# Side-chain replacements in a nanobody against a SnoaL-like domain protein

The target is a SnoaL-like domain protein from Actinomycetes, and the sequence used here may cover just one domain of it.

Target sequence: MDLVERIAKHRRMAESYRDKYVLQKVQEGESYDEWEFADDAVYTSPYFVADQELVLKDVATHWDTAATIEAKAYGVVFPDWKPVDFKVWPAENGFVQRYRWEGTNVNTGKTMGFYSISFVDTDDDCRIVHWSTYVNDDEYGPFLEAAIGARGPFHGDEYMQALARHFEKHGITL

Starting nanobody (VHH) sequence: DVQLVESGGGLVQPGGSLRLSCAASESSPLPSSMAWYRQGPGEQRELVAVIFIGGAAIYADSVKGRFTISRDNAKNMVYLLMSNLRPEDTAVYYCNRFRGRPWGQGTQVTVSS

Structure prediction before any mutation:
Amino acid sequence: MDLVERIAKHRRMAESYRDKYVLQKVQEGESYDEWEFADDAVYTSPYFVADQELVLKDVATHWDTAATIEAKAYGVVFPDWKPVDFKVWPAENGFVQRYRWEGTNVNTGKTMGFYSISFVDTDDDCRIVHWSTYVNDDEYGPFLEAAIGARGPFHGDEYMQALARHFEKHGITL
Amino acid sequence: DVQLVESGGGLVQPGGSLRLSCAASESSPLPSSMAWYRQGPGEQRELVAVIFIGGAAIYADSVKGRFTISRDNAKNMVYLLMSNLRPEDTAVYYCNRFRGRPWGQGTQVTVSS
Repeated sequence: MDLVERIAKHRRMAESYRDKYVLQKVQEGESYDEWEFADDAVYTSPYFVADQELVLKDVATHWDTAATIEAKAYGVVFPDWKPVDFKVWPAENGFVQRYRWEGTNVNTGKTMGFYSISFVDTDDDCRIVHWSTYVNDDEYGPFLEAAIGARGPFHGDEYMQALARHFEKHGITL
Repeated sequence: DVQLVESGGGLVQPGGSLRLSCAASESSPLPSSMAWYRQGPGEQRELVAVIFIGGAAIYADSVKGRFTISRDNAKNMVYLLMSNLRPEDTAVYYCNRFRGRPWGQGTQVTVSS
């Protein structure tokens, strides 16, 4: 695959993620149709799974979890929570993507927002080898405290435990 | 990919109980997130419950309070304890990583008098 084709493919991969997961256009069970993961692909995030590398195939279900579970969890305090900006920088070896997220706290009336940034590395066949996600705690921490009563960085499955506790507290189900 | 095999299905009367099991291969630990799904006759497959590696669990509204998902990481097992079963719980039940593919053969649960 030549350089022009690689960059175009990386852009399509990022836009597919935006359209299918970020904008919540993917139906249950339809994820991963446009992507291939390398066998040893990993996910990292200093904020959500501090000090860990996860198997990316396992984490790819986490994106679907985020779209389904987070929307319901955050929606108690931030019912209008949504992406408001998207940028992608495709490159030879992968892509970088950035989302601005915003919501209005129904208890205070204040709009809160944060950026999330993902770095995605690919191999010669455009298979994903490493996905890393970054957020700024100064923005995201206060949002999370208001939304679910917990703030990162999270270790192990602490983030998913916080979401599950929030579901139980508010009677939310899948 | 981890190989997963469902078992424990059967015929049970309304109000009864059943425990489903999901075994992973001995050489592979369970994925960090595991789920039970079900597919009733003529229906789309639906998520029933999710369990995370530390034991936190989330349930579909139709089963909350009646079903309990659990995992034993040392034995590479996931379980679904189903109580107070109803005819609408009749389905093929599938175990997988949350939103994972491909699907196994599943295990049939039939709730009928």

The site centers on two helical stretches of the target, T61 to I69 and M160 to E168, bordered by loop residues including G29, D58, D157, T173 and L174. Numbering runs sequentially along each chain, without an antibody scheme.

In the starting design, the binder's CDR2 loop touches both stretches, its CDR3 lies against the first, and its framework meets target T173 and L174. All structures and outcomes here are computed judgments of the interface, and no experiment supports them. Each variant makes one replacement in the current lead, the best design up to that point.

## I53->R

Binder I53, in CDR2, rests against target D157. Replacing it with arginine is predicted to be tolerated, with no gain, so the starting design remains the current lead. R53 only grazes D157, which suggests that the opposite charges form no useful pair.

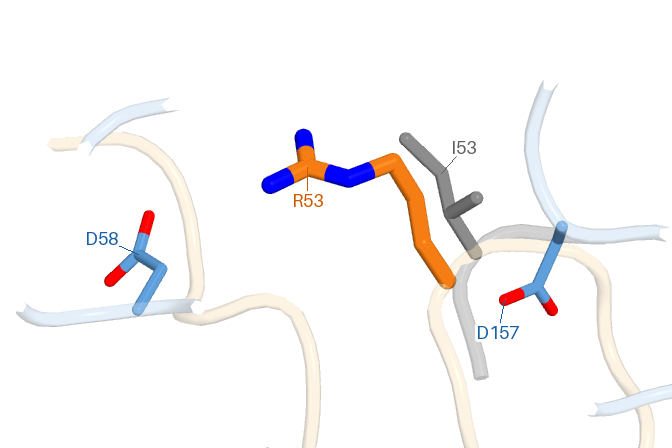
I53->R beside target D58 and D157, with the old side chain in gray, the new one in orange and target residues in blue. Dashes in these pictures mark polar contacts in a single prediction; the text counts only contacts that most of the models share.

## R99->Y

Binder R99, in CDR3, lies against target D64. With tyrosine here, the variant is about as likely to bind, by the model, and is set aside. The pose shifts, leaving Y99 in faint contact with target D58 and H62. The arginine's contact seems dispensable in this design.

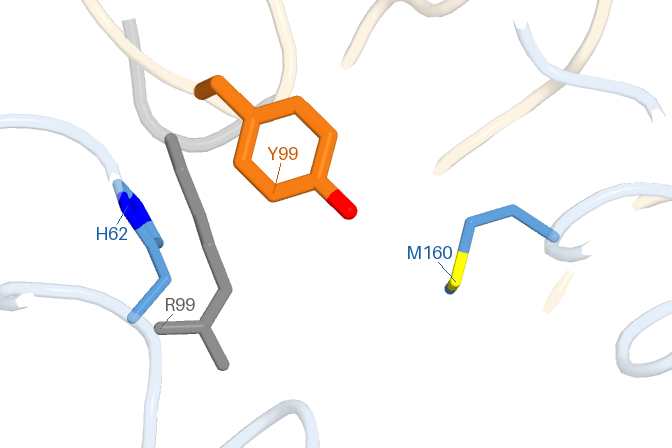
R99->Y with target H62 and M160, the old binder superimposed on the new pose.

## I58->Y

Binder I58, in CDR2, sits among the nonpolar target residues I69, A164, F167 and L174. Tyrosine is predicted to be damaging, and isoleucine stays. The variant has no reliable pose from which to read contacts. Either the ring's bulk or its polar hydroxyl could be a poor match for this patch.

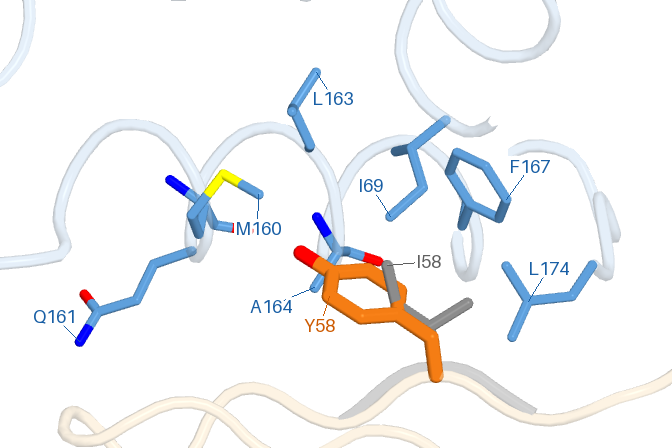
I58->Y superimposed on the earlier pose, with target I69, M160, Q161, L163, A164, F167 and L174.

## I58->R

Arginine now replaces the same binder isoleucine in its nonpolar surroundings. By the model, this variant is less likely to bind, and it is dropped. Its placement on the target is also uncertain. A plausible cause is the cost of burying a charge among hydrophobic side chains.

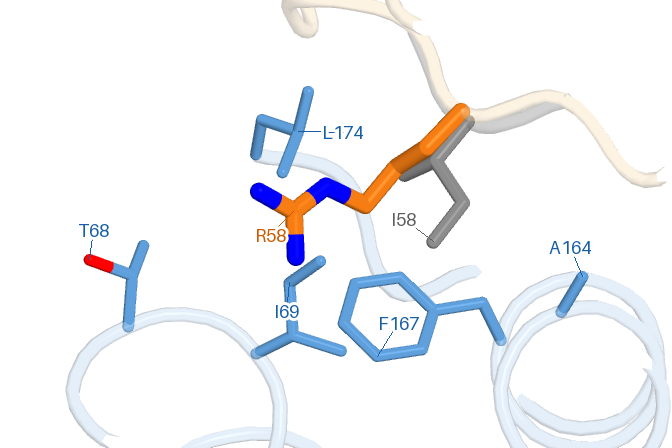
I58->R superimposed on the earlier pose, with target T68, I69, A164, F167 and L174.

## G55->E

Binder G55, in CDR2, just brushes target D157. Glutamate is predicted to be neutral, leaving the current lead unchanged. E55 finds no consistent partner on the target, so the added charge probably faces solvent.

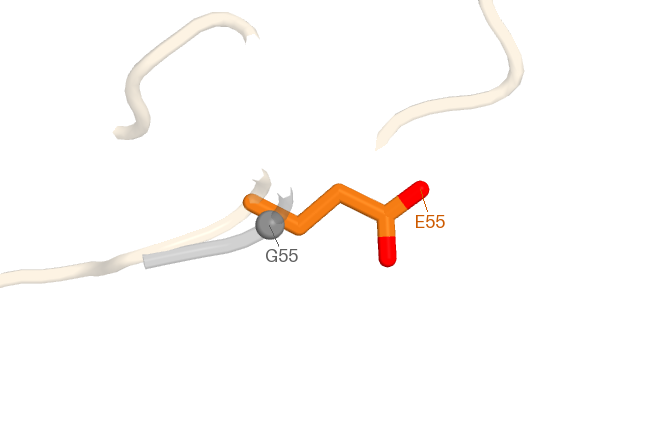
G55->E, with no target residue near enough to be drawn.

## R97->I

Binder R97, in CDR3, leans on target T61. Isoleucine is predicted to be tolerated but is not adopted. I97 keeps only a marginal contact with T61, and binder R99 loses its contact with target D64. Neither interaction appears to contribute much at this stage.

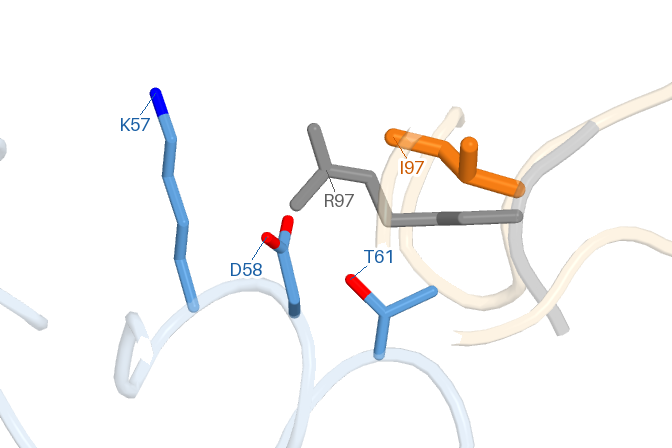
R97->I with target K57, D58 and T61.

## I53->V

Valine shortens binder I53, the neighbor of target D157, by one carbon. The modelled likelihood of binding is essentially unchanged, and the current lead stands. V53 makes no lasting target contact, and binder R99 again leaves target D64. Nonpolar contact with an aspartate is probably worth little.

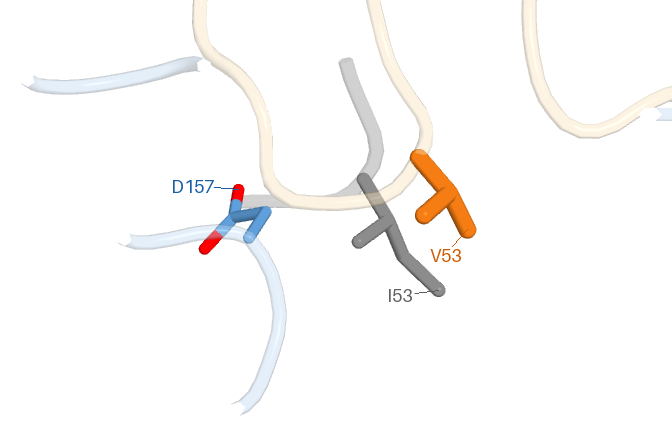
I53->V with target D157.

## I53->S

Serine puts a small hydroxyl-bearing side chain where binder I53 meets target D157. This replacement is predicted to be tolerated, without benefit, so I53 is retained. S53 hydrogen-bonds to D157 through both backbone and side chain. Such bonds may merely substitute for bonds to water, which would explain why a new hydrogen bond need not improve a design.

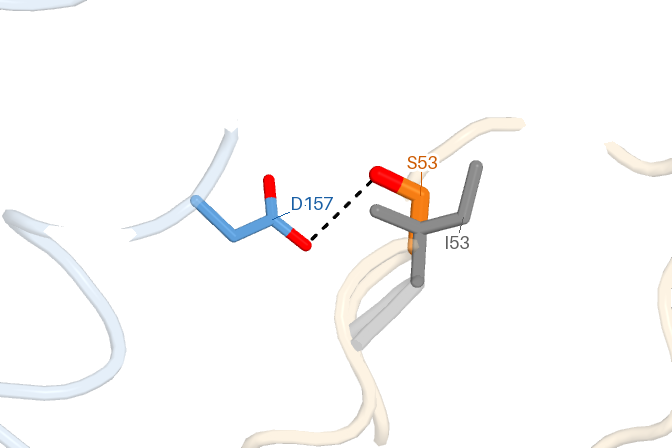
I53->S with target D157.

## F52->W

Binder F52, in CDR2, spans target T65, I69 and M160. Tryptophan is predicted to be advantageous, and this variant becomes the current lead. W52 still contacts I69 and M160, and now both presses against target H62 and hydrogen-bonds to it. The indole probably suits this partly polar spot because it combines a broader aromatic surface with an NH donor.

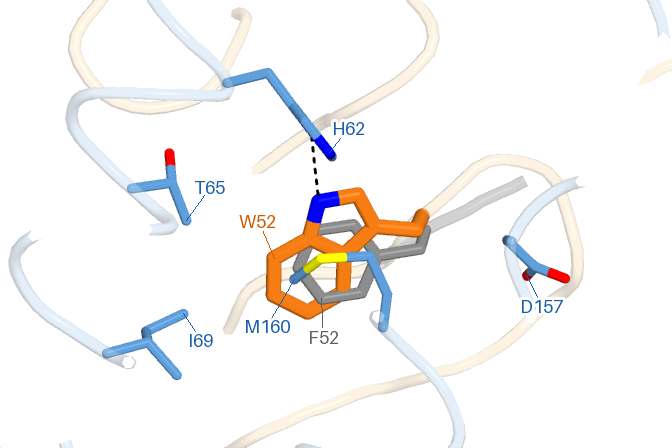
F52->W with target H62, T65, I69, D157 and M160.

## F98->V

In the current lead, binder F98 of CDR3 rests on target T65. Valine makes the design less likely to bind, by the model, and is not kept. V98 touches target D64 and T65, while binder S32 gains a hydrogen bond to target D58. These contacts do not explain the decline, though valine may cover the helix less fully than a ring does.

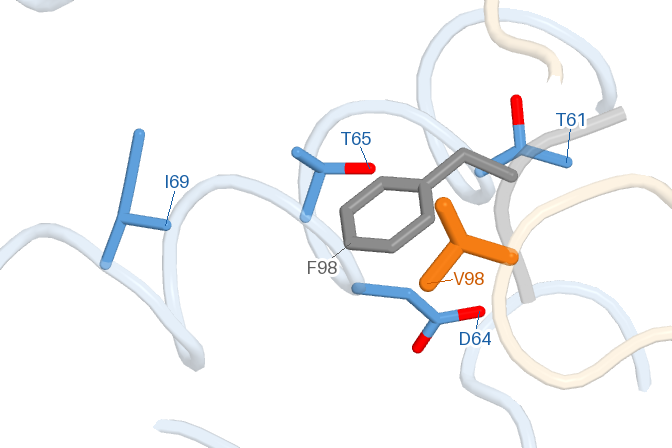
F98->V with target T61, D64, T65 and I69.

## Y59->L

Binder Y59, in CDR2, forms a backbone-to-backbone hydrogen bond with target L174. Leucine is predicted to be damaging, so tyrosine remains. L59 makes the same bond, leaving the cause unclear. The tyrosine ring may help support this part of the nanobody's own structure.

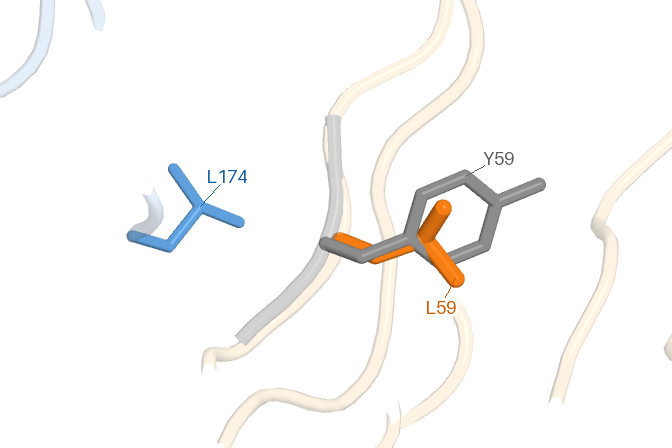
Y59->L with target L174.

## R99->Y alongside W52

Tyrosine again replaces binder R99, which in the current lead touches target D64 and also hydrogen-bonds to target T68. This time the replacement is predicted to be damaging, and arginine stays. Y99 contacts D64 but lacks the bond to T68. The starting design had no such bond to lose, which may be why the same replacement is neutral there.

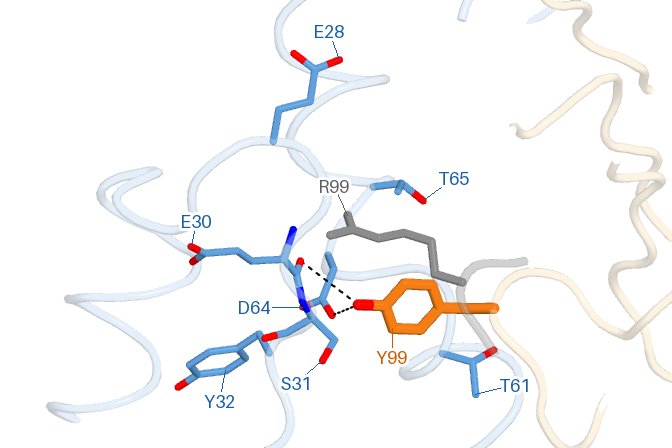
R99->Y with target E28, E30, S31, Y32, T61, D64 and T65.

## A56->L

Binder A56, in CDR2, fits against target M160 and Q161. The leucine variant is far less likely to bind, by the model, and is discarded. No dependable pose emerges. The likeliest reading is steric: a space that admits a methyl group may have no room for leucine.

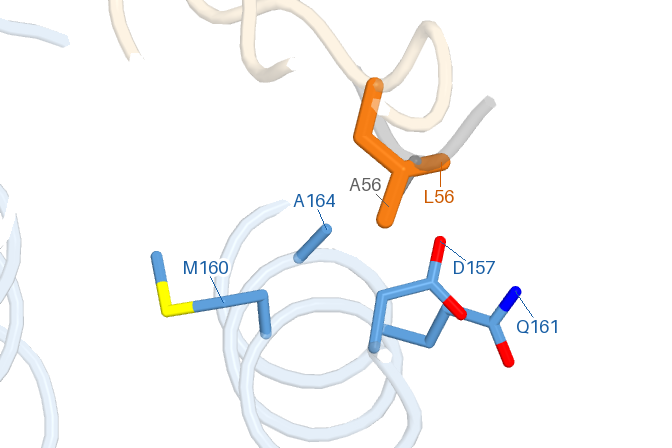
A56->L with target D157, M160, Q161 and A164.

## W52->Q

Binder W52 contacts target H62, I69 and M160, with a hydrogen bond to H62. Glutamine is predicted to be severely damaging, so tryptophan is kept. The variant cannot be placed on the target with confidence. Glutamine can also donate hydrogen bonds, so the result suggests that the aromatic surface shared by phenylalanine and tryptophan is the main requirement.

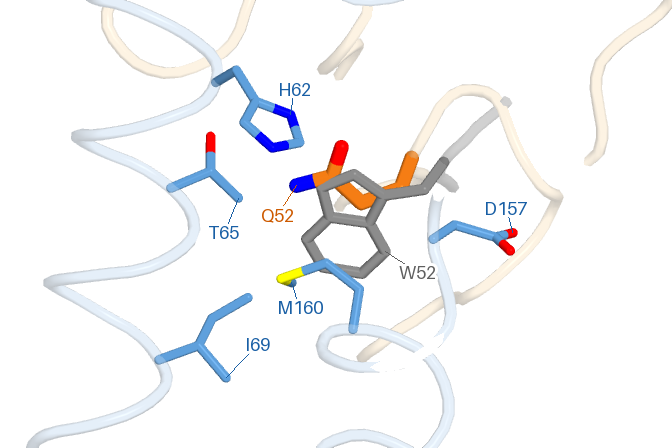
W52->Q with target H62, T65, I69, D157 and M160.

## I58->F

Phenylalanine replaces binder I58, which still sits among target I69, A164, F167 and L174. The replacement is predicted to be strongly advantageous, and the variant becomes the current lead, carrying both W52 and F58.

F58 keeps those partners and also reaches target M160 and L163. Elsewhere, binder S33 gains contact and a hydrogen bond with target T65, and binder V50 meets target L174. Binder W52 gives up target I69, and binder G54 loses its backbone bond to target D157.

The ring probably fills the hydrophobic pocket more completely than isoleucine. That points to the hydroxyl, more than size, as tyrosine's problem, although tyrosine was tried before W52 was present and the comparison is imperfect.

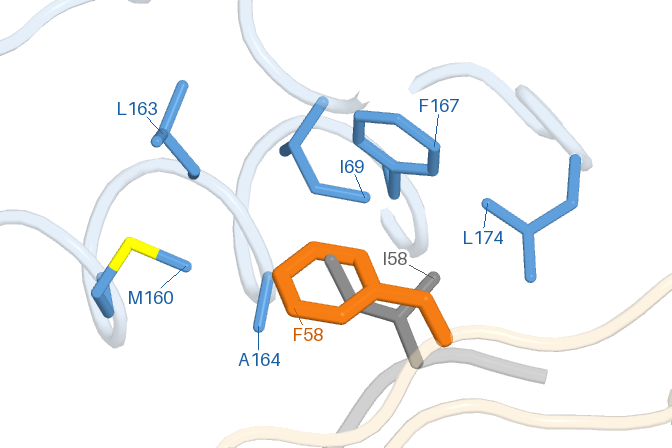
I58->F with target I69, M160, L163, A164, F167 and L174.

## R101->Q

Binder R101, in CDR3, hydrogen-bonds to the backbone of target G29 in the starting design but only skims it in the current lead. With glutamine, the design is much less likely to bind, by the model, and arginine is retained. Q101 has no stable target contact. Binder S33 and F98 no longer nestle against target T65 and T68, respectively, and binder W52 loses a hydrogen bond it had with target D157. The faint local contact cannot explain so large an effect, so the arginine may help position the wider interface.

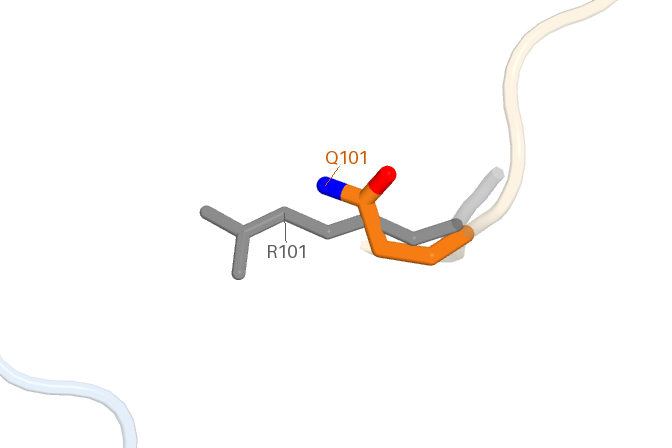
R101->Q with the old binder superimposed on the new pose and no target residue near enough to be drawn.

## The design with F52->W and I58->F

The best design overall carries F52->W and I58->F. By the model, it is far more likely to bind than the starting design, and its interface is predicted with confidence.

Final sequence: DVQLVESGGGLVQPGGSLRLSCAASESSPLPSSMAWYRQGPGEQRELVAVIWIGGAAFYADSVKGRFTISRDNAKNMVYLLMSNLRPEDTAVYYCNRFRGRPWGQGTQVTVSS

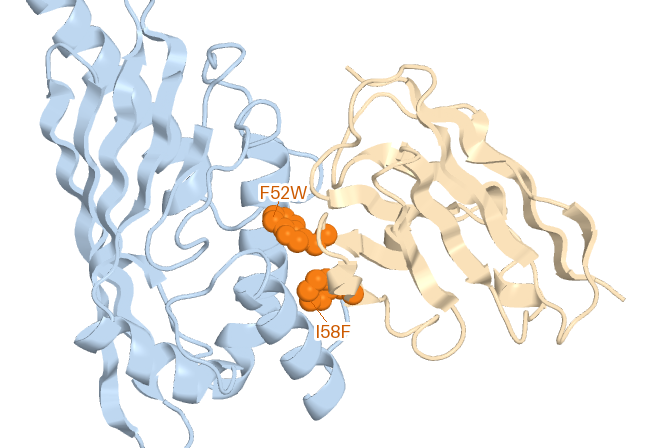
The whole final complex, with the target in pale blue, the binder in pale orange and the side chains changed by F52->W and I58->F as orange spheres.

## What the target wants from a binder

The predictions favor two aromatic anchors in the binder's CDR2. Position 58 does best with phenylalanine, in the pocket formed by target I69, M160, L163, A164, F167 and L174. Position 52 does best with tryptophan, which in the final design lies against target H62, T65, D157 and M160 and hydrogen-bonds to D157.

Around these anchors, the predictions favor keeping the binder's small A56, aromatic Y59 and F98, and both R99 and R101. Binder positions 53, 55 and 97 look permissive, at least in the starting design, but none of their replacements brings a gain.

The predicted liabilities in the binder are tyrosine or arginine at 58, added bulk at 56, loss of the ring at 52, 59 or 98, and loss of arginine at 101 or, once it bonds to target T68, at 99.